Scientist: What surface of the target does the binder cover?

Colleague: A largely hydrophobic patch of helices and adjoining loops on a phage tail assembly protein from Spirochaetales. The binder is a nanobody. Every structure and outcome here is computed rather than measured, so any statement about binding is a prediction from a modeled interface.

Scientist: The target sequence is: MKTFYLKHPVSLGERTITELTLQDPHVRHLMRTDAYGVNTIAADVALCSALSGESEALLANLHIEDWALIRVELQKIYAVFFGVKAEMENNADEQNPTKAAD

The starting nanobody is: EVQLVESGGGLVQPGGSLRLSCTASGMSFIAASMGWYRQAPGNQRELAATIGLFGSTNYADSVKGRFTISRDKNTVYLQMNSLKPEDTAVYYCHLGLYSSTGRFLEYWGQGTQVTVSS

How do they meet?

Colleague: Numbering runs sequentially along each chain, with no antibody scheme. The nanobody's CDR2 loop lies against the target's helical stretch from Val27 to Asp34, and against Phe81 and Phe82. CDR3 covers the target's Val38, Asn39, Tyr78 and Phe82, while CDR1 reaches Val38, Phe82 and Val84. All replacements are in the nanobody, and each mutant is compared with the working design, the best one so far.

Scientist: What does F29L do in CDR1?

Colleague: It is predicted to be tolerated, with no gain, so Phe29 stays. The ring rests on the target's Val84, whereas leucine finds no lasting partner. That contact appears dispensable.

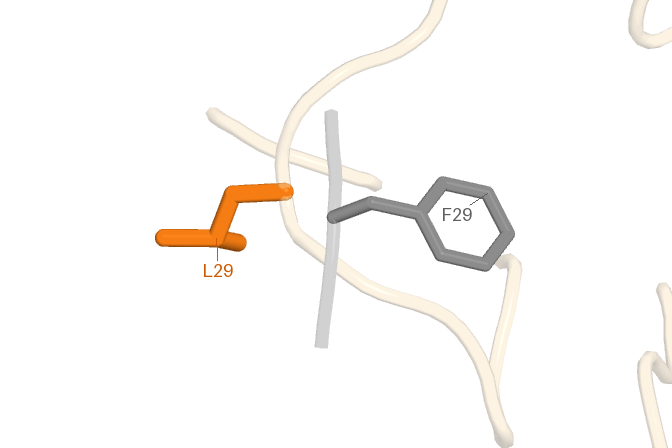
F29L, with the old side chain gray and the new one orange; target residues, blue in these close-ups, are too distant to appear here. Dashes in these pictures mark polar contacts in a single prediction; a bond that most other predictions lack is treated as absent in the text.

Scientist: And S99Q, in CDR3?

Colleague: That mutant is less likely to bind, by the model. Ser99 only grazes the target's Ala79 and Gly83. With glutamine the nanobody cannot be placed reliably, so crowding by the longer side chain is just a guess.

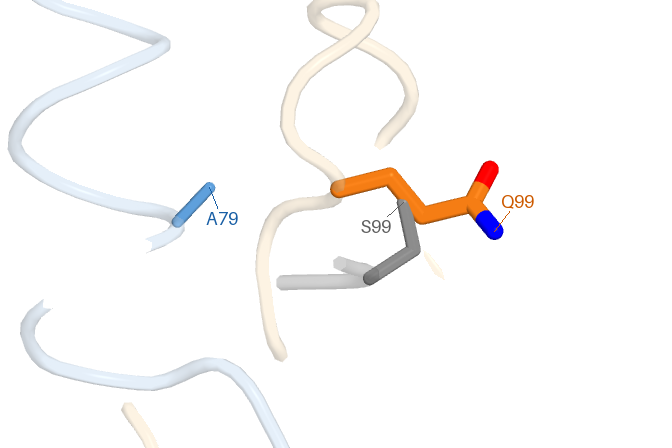
S99Q beside the target's Ala79.

Scientist: What about F54L in CDR2?

Colleague: Predicted affinity is lower. Phe54 nestles among the target's Val27, Leu30, Met31, Asp34 and Phe81, and its backbone hydrogen-bonds to Asp34. The mutant has no dependable modeled position. Leucine is hydrophobic too, but may be too small to fill that space.

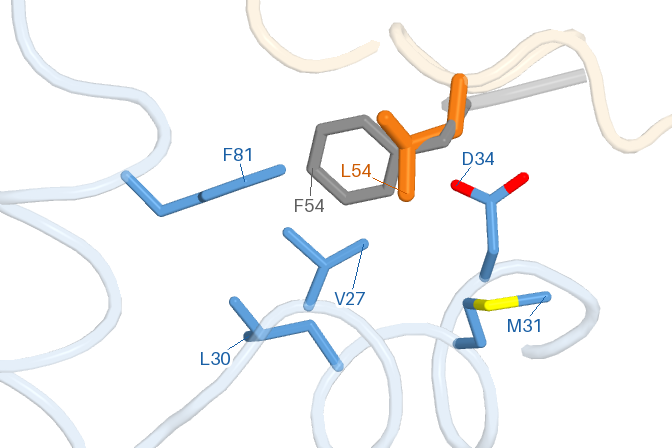
F54L amid the target's Val27, Leu30, Met31, Asp34 and Phe81.

Scientist: How does Y98F fare in CDR3?

Colleague: It comes out level in the prediction and is not kept. Tyr98 lies against the target's Tyr78 and Phe82 and hydrogen-bonds to the backbone of Asn39. Phenylalanine loses that bond but keeps both aromatic neighbors and forms a backbone bond with Val84, while the nanobody's Ala32 gains contact with Val38. The hydroxyl seems optional, or its loss is offset.

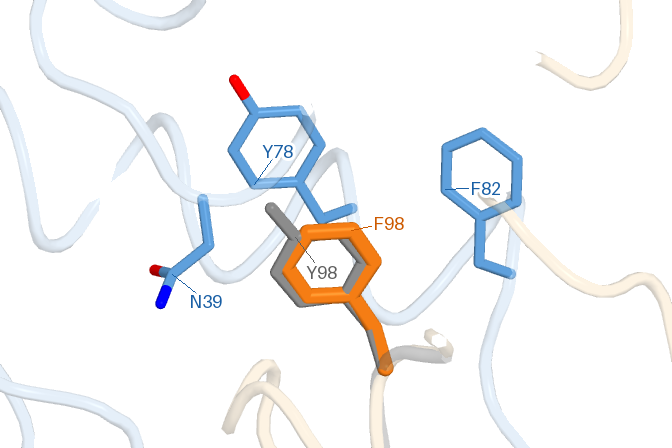
Y98F with the target's Asn39, Tyr78 and Phe82.

Scientist: What happens with L53Y in CDR2?

Colleague: It is computed to be strongly favorable and becomes the working design. Leucine and tyrosine both touch the target's Phe81 and Phe82 and make a backbone hydrogen bond to Asp34, so the partners alone don't explain the gain. Plausibly a broad, flat ring fits the two phenylalanines better than a branched chain does.

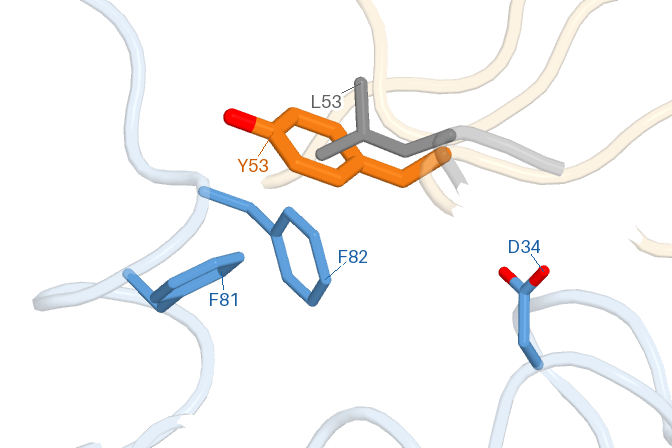
L53Y with the target's Asp34, Phe81 and Phe82.

Scientist: And N58Y, further along CDR2?

Colleague: This mutant comes out behind in the prediction. Asn58 hydrogen-bonds to the backbone of the target's Ala35, and tyrosine makes no sustained contact in return. A short amide probably suits that exposed backbone better than a bulky ring.

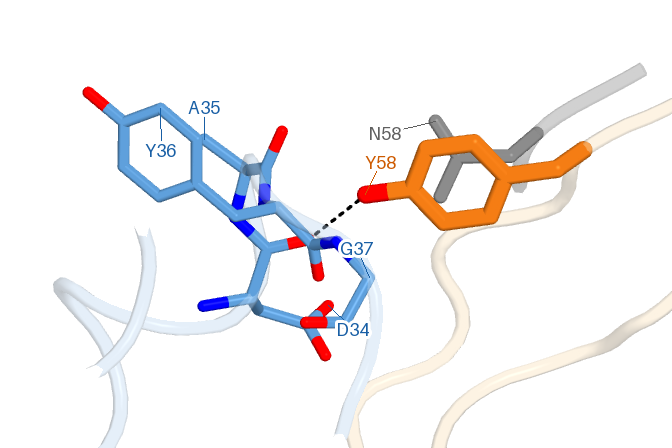
N58Y near the target's Asp34, Ala35, Tyr36 and Gly37.

Scientist: What does G102Y do in CDR3?

Colleague: It is predicted to be damaging. Gly102 just brushes the target's Gln75 and Ala79. Tyrosine settles against Lys76 and Ala79, and the nanobody's Ser56 gains contact with Ala35, so lost packing is not the explanation. Glycine allows backbone angles that other residues resist, and the loop may need them.

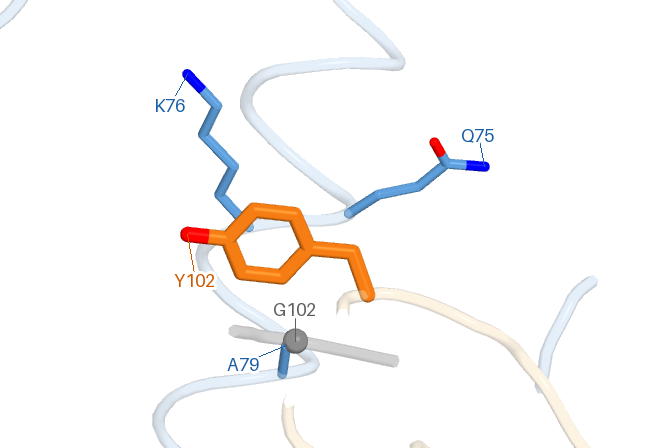
G102Y beside the target's Gln75, Lys76 and Ala79.

Scientist: What about reversing a CDR3 charge with R103E?

Colleague: Predicted affinity is about the same. The nanobody shifts on the target, but neither arginine nor glutamate holds a consistent contact, which suggests that charge matters little here.

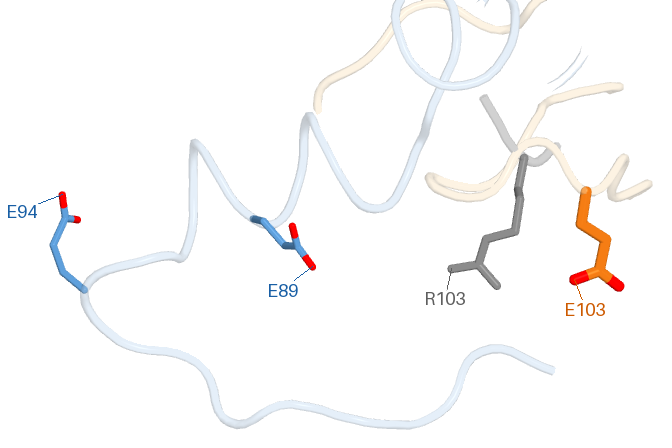
R103E with the target's Glu89 and Glu94.

Scientist: And removing that side chain with R103G?

Colleague: That is computed to be neutral, so Arg103 remains. Glycine has no regular partner either, though the nanobody repositions. Its Thr50 hydrogen-bonds to the backbone of the target's Ala35, and its Ser56 and Asn58 lean on that alanine. Meanwhile its Ser33 leaves Val38 and its Leu97 leaves Val84. These exchanges may simply cancel.

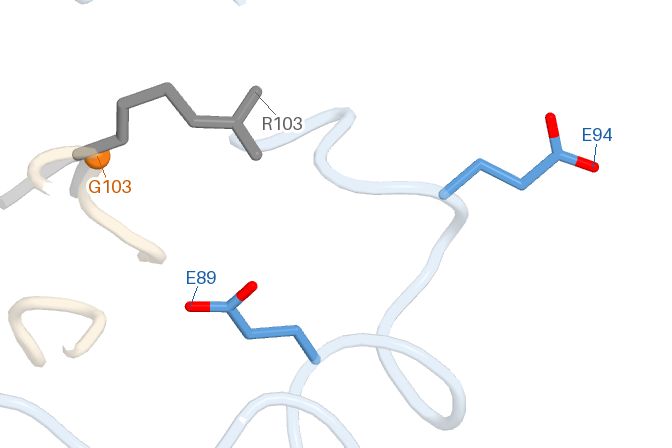
R103G with the target's Glu89 and Glu94.

Scientist: How does Y53R fare in CDR2?

Colleague: It is much less likely to bind, by the model. Tyr53 lies against the target's Phe81 and Phe82, with its backbone bonded to Asp34, and the arginine mutant has no trustworthy placement. Although that aspartate offers an opposite charge, the ranking of tyrosine over leucine, with arginine far behind tyrosine, suggests a site suited to an uncharged ring.

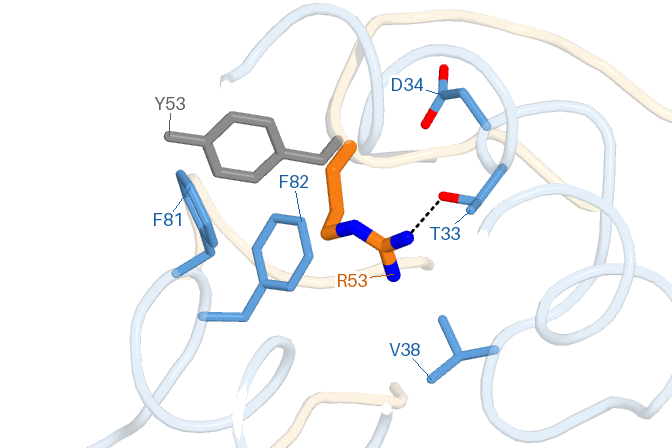
Y53R among the target's Thr33, Asp34, Val38, Phe81 and Phe82.

Scientist: What about G26A in CDR1?

Colleague: The prediction hardly moves, and glycine stays. Gly26 skims the target's Met88, and alanine has no persistent contact. The position looks peripheral.

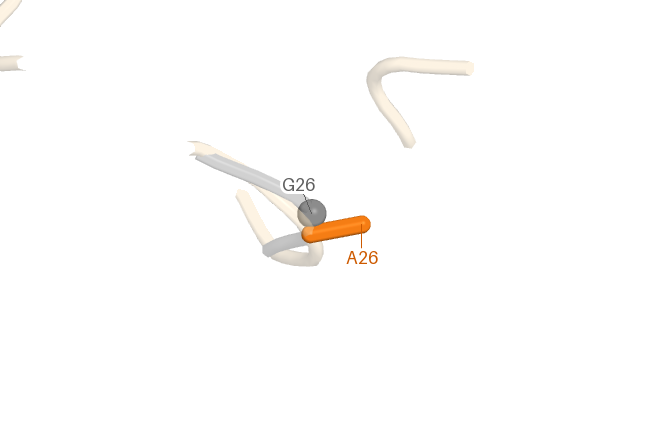
G26A, with no target residue near enough to be drawn.

Scientist: What does F54L do now that the nanobody has Tyr53?

Colleague: It falls far behind in the prediction. Phe54 still sits among the target's Val27, Leu30, Met31, Asp34 and Phe81, and again the model cannot settle on a position for the leucine mutant. The neighboring tyrosine apparently cannot stand in for this ring.

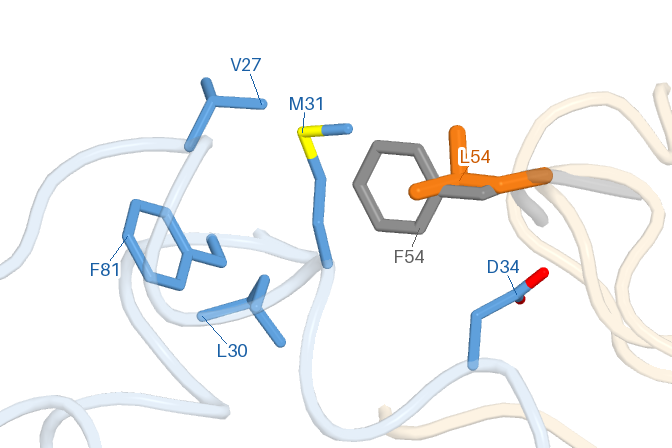
F54L in the Tyr53 design, with the target's Val27, Leu30, Met31, Asp34 and Phe81.

Scientist: And G52D, also in CDR2?

Colleague: It is predicted to be severely damaging. Gly52 lightly touches the target's Asp34, and the mutant's binding arrangement is uncertain. A second carboxylate could repel Asp34, or any side chain could disturb the loop that hydrogen-bonds to it.

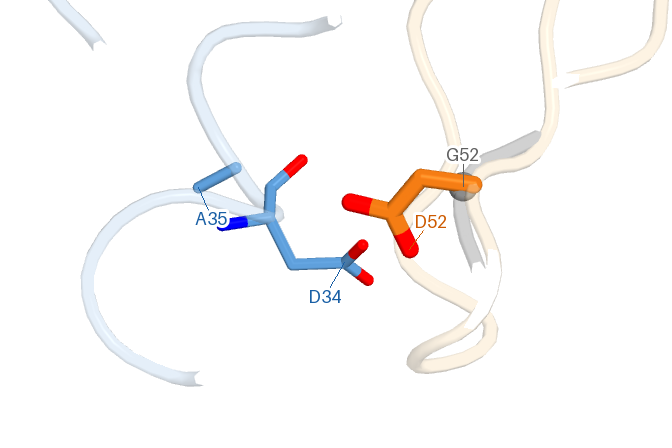
G52D beside the target's Asp34 and Ala35.

Scientist: What happens with G102K in CDR3?

Colleague: Predicted affinity drops. In place of glycine's faint contact with the target's Gln75 and Ala79, lysine only brushes Glu89, to which the nanobody's Thr101 now hydrogen-bonds. Since both a ring and a charged chain do worse, glycine's small size or flexibility is the likelier requirement.

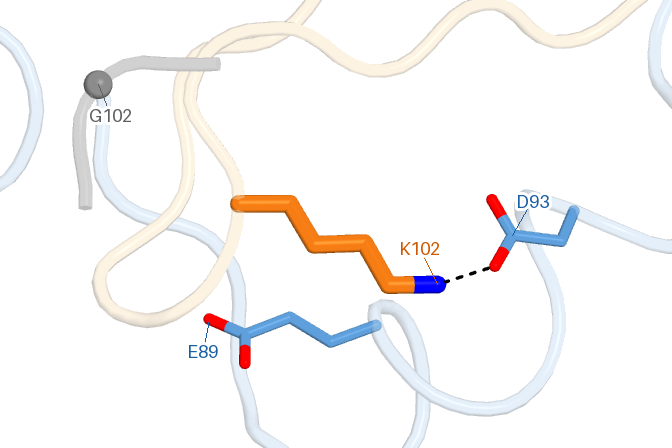
G102K with the target's Glu89 and Asp93.

Scientist: How about S28I in CDR1?

Colleague: It is about as likely to bind, by the model, and is not adopted. Ser28 grazes the target's Lys85, whereas isoleucine forms backbone bonds with Lys85 and Ala86 and rests on Ala86. As the nanobody shifts, its Met27 reaches Val84, and its Ile30 touches Phe81 and bonds backbone to backbone with Gly83. However, its Phe54 loses Phe81 and its Leu97 loses Val84, so gains at the edge may be paid for elsewhere.

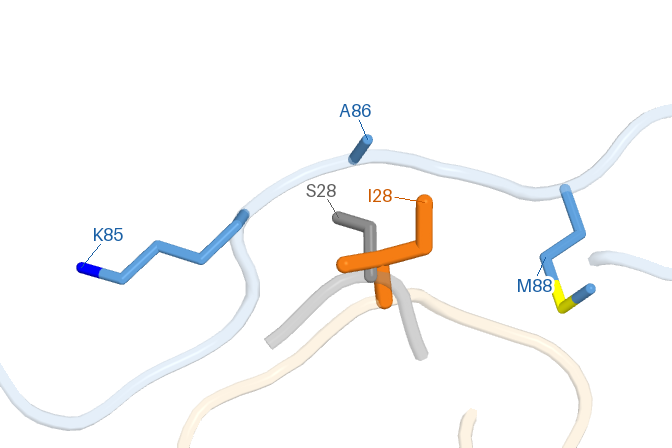
S28I with the target's Lys85, Ala86 and Met88.

Scientist: What does L97S do in CDR3?

Colleague: Predicted affinity is much higher, and this mutant becomes the working design, carrying Tyr53 with it. Leu97 lies against the target's Val84, while serine makes only glancing contact with Val38 and Phe82. The nanobody reseats itself: its Ile30 gains a backbone bond with Phe82, its Ser56 meets Ala35, and its Ser33 leaves Val38. Serine contributes little directly, so removing bulk perhaps lets the surrounding loops fit better.

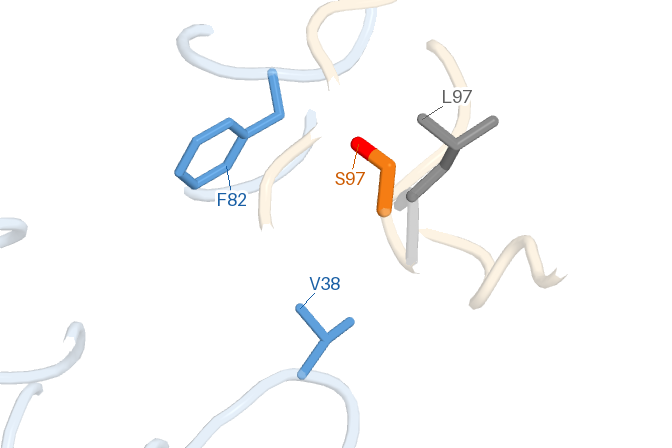
L97S with the target's Val38 and Phe82.

Scientist: And Y98V, next door?

Colleague: That replacement is computed to be unfavorable. Tyr98 now touches the target's Val38, Tyr78 and Phe82. Valine keeps the first two and adds Ala79, but loses Phe82 and the hydrogen bond to Asn39. The nanobody moves, bringing its Ala32 to Val38, Ser100 to Gly83 and Phe104 to Gln75, while its Asn58 loses the bond to Ala35. Because phenylalanine is tolerated here in the starting design, the missing ring is the more probable cause.

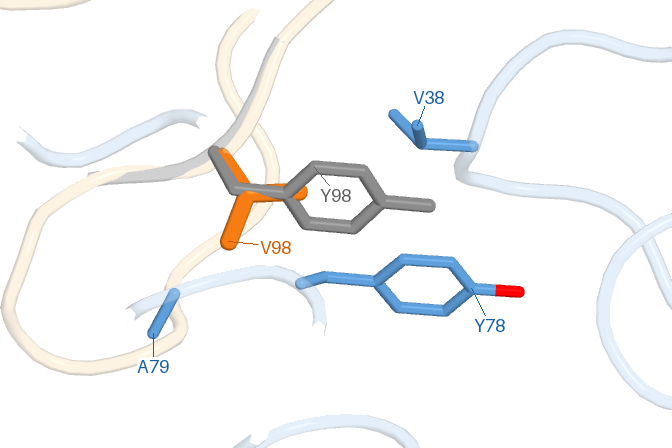
Y98V with the target's Val38, Tyr78 and Ala79.

Scientist: What about F104I in CDR3?

Colleague: The mutant is far less likely to bind, by the model. Phe104 covers the target's Val38 and Asn39, and isoleucine retains only Asn39. The nanobody shifts, with its Phe29 touching Val84 and its Tyr98 and Ser100 forming backbone bonds to that valine. Its Ile30 loses both packing and bonding to Phe82, and its Asn58 releases Ala35. The ring may help hold the whole arrangement in place.

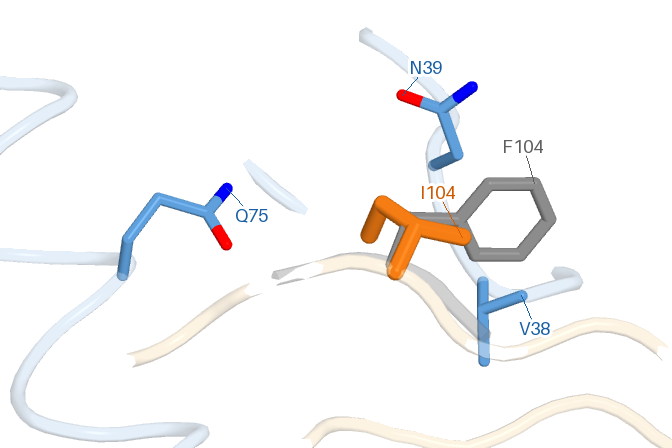
F104I with the target's Val38, Asn39 and Gln75.

Scientist: Which design is best overall?

Colleague: The one with L53Y and L97S. It comes out far ahead of the start in the prediction, and its interface is modeled with confidence.

Its sequence is: EVQLVESGGGLVQPGGSLRLSCTASGMSFIAASMGWYRQAPGNQRELAATIGYFGSTNYADSVKGRFTISRDKNTVYLQMNSLKPEDTAVYYCHLGSYSSTGRFLEYWGQGTQVTVSS

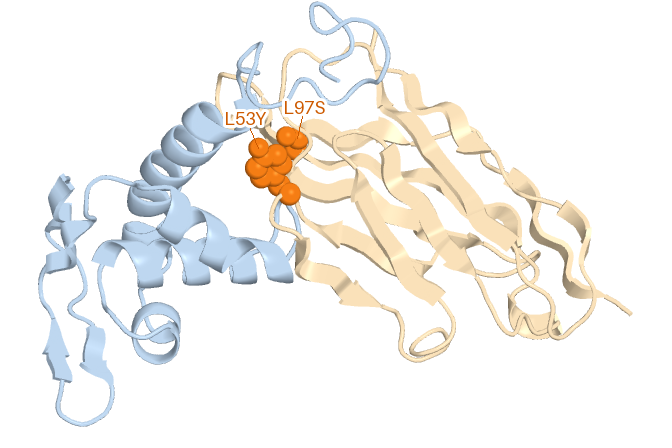
The final complex, with the target pale blue, the nanobody pale orange, and the side chains changed by L53Y and L97S as orange spheres.

Scientist: So what does this target want from a binder?

Colleague: The predictions favor aromatic rings at four nanobody positions. Tyr53 meets the target's Phe81 and Phe82, and Phe54 sits among Val27, Leu30, Met31 and Phe81. Tyr98 lies against Val38, Tyr78 and Phe82, where phenylalanine may also serve, and Phe104 covers Val38 and Asn39. At each, the aliphatic alternative ranks lower.

Hydrogen bonds surround those rings. The nanobody's backbone from Tyr53 to Ser56, along with the Ser56 side chain, engages the target's Asp34, and Asn58 reaches the backbone of Ala35. In CDR1, Ser28 and Ile30 pair with the backbone of the target's Lys85 and Phe82.

The predictions also favor small residues nearby in the nanobody: glycine at 52 and 102, and serine at 97 and 99. Positions 26, 28, 29 and 103 accept the replacements tried, without benefit. They argue against an acid at 52, arginine at 53, a bulky ring at 58, and trading any of the four rings for a branched chain. Extra contacts at the rim are no assurance of higher predicted affinity.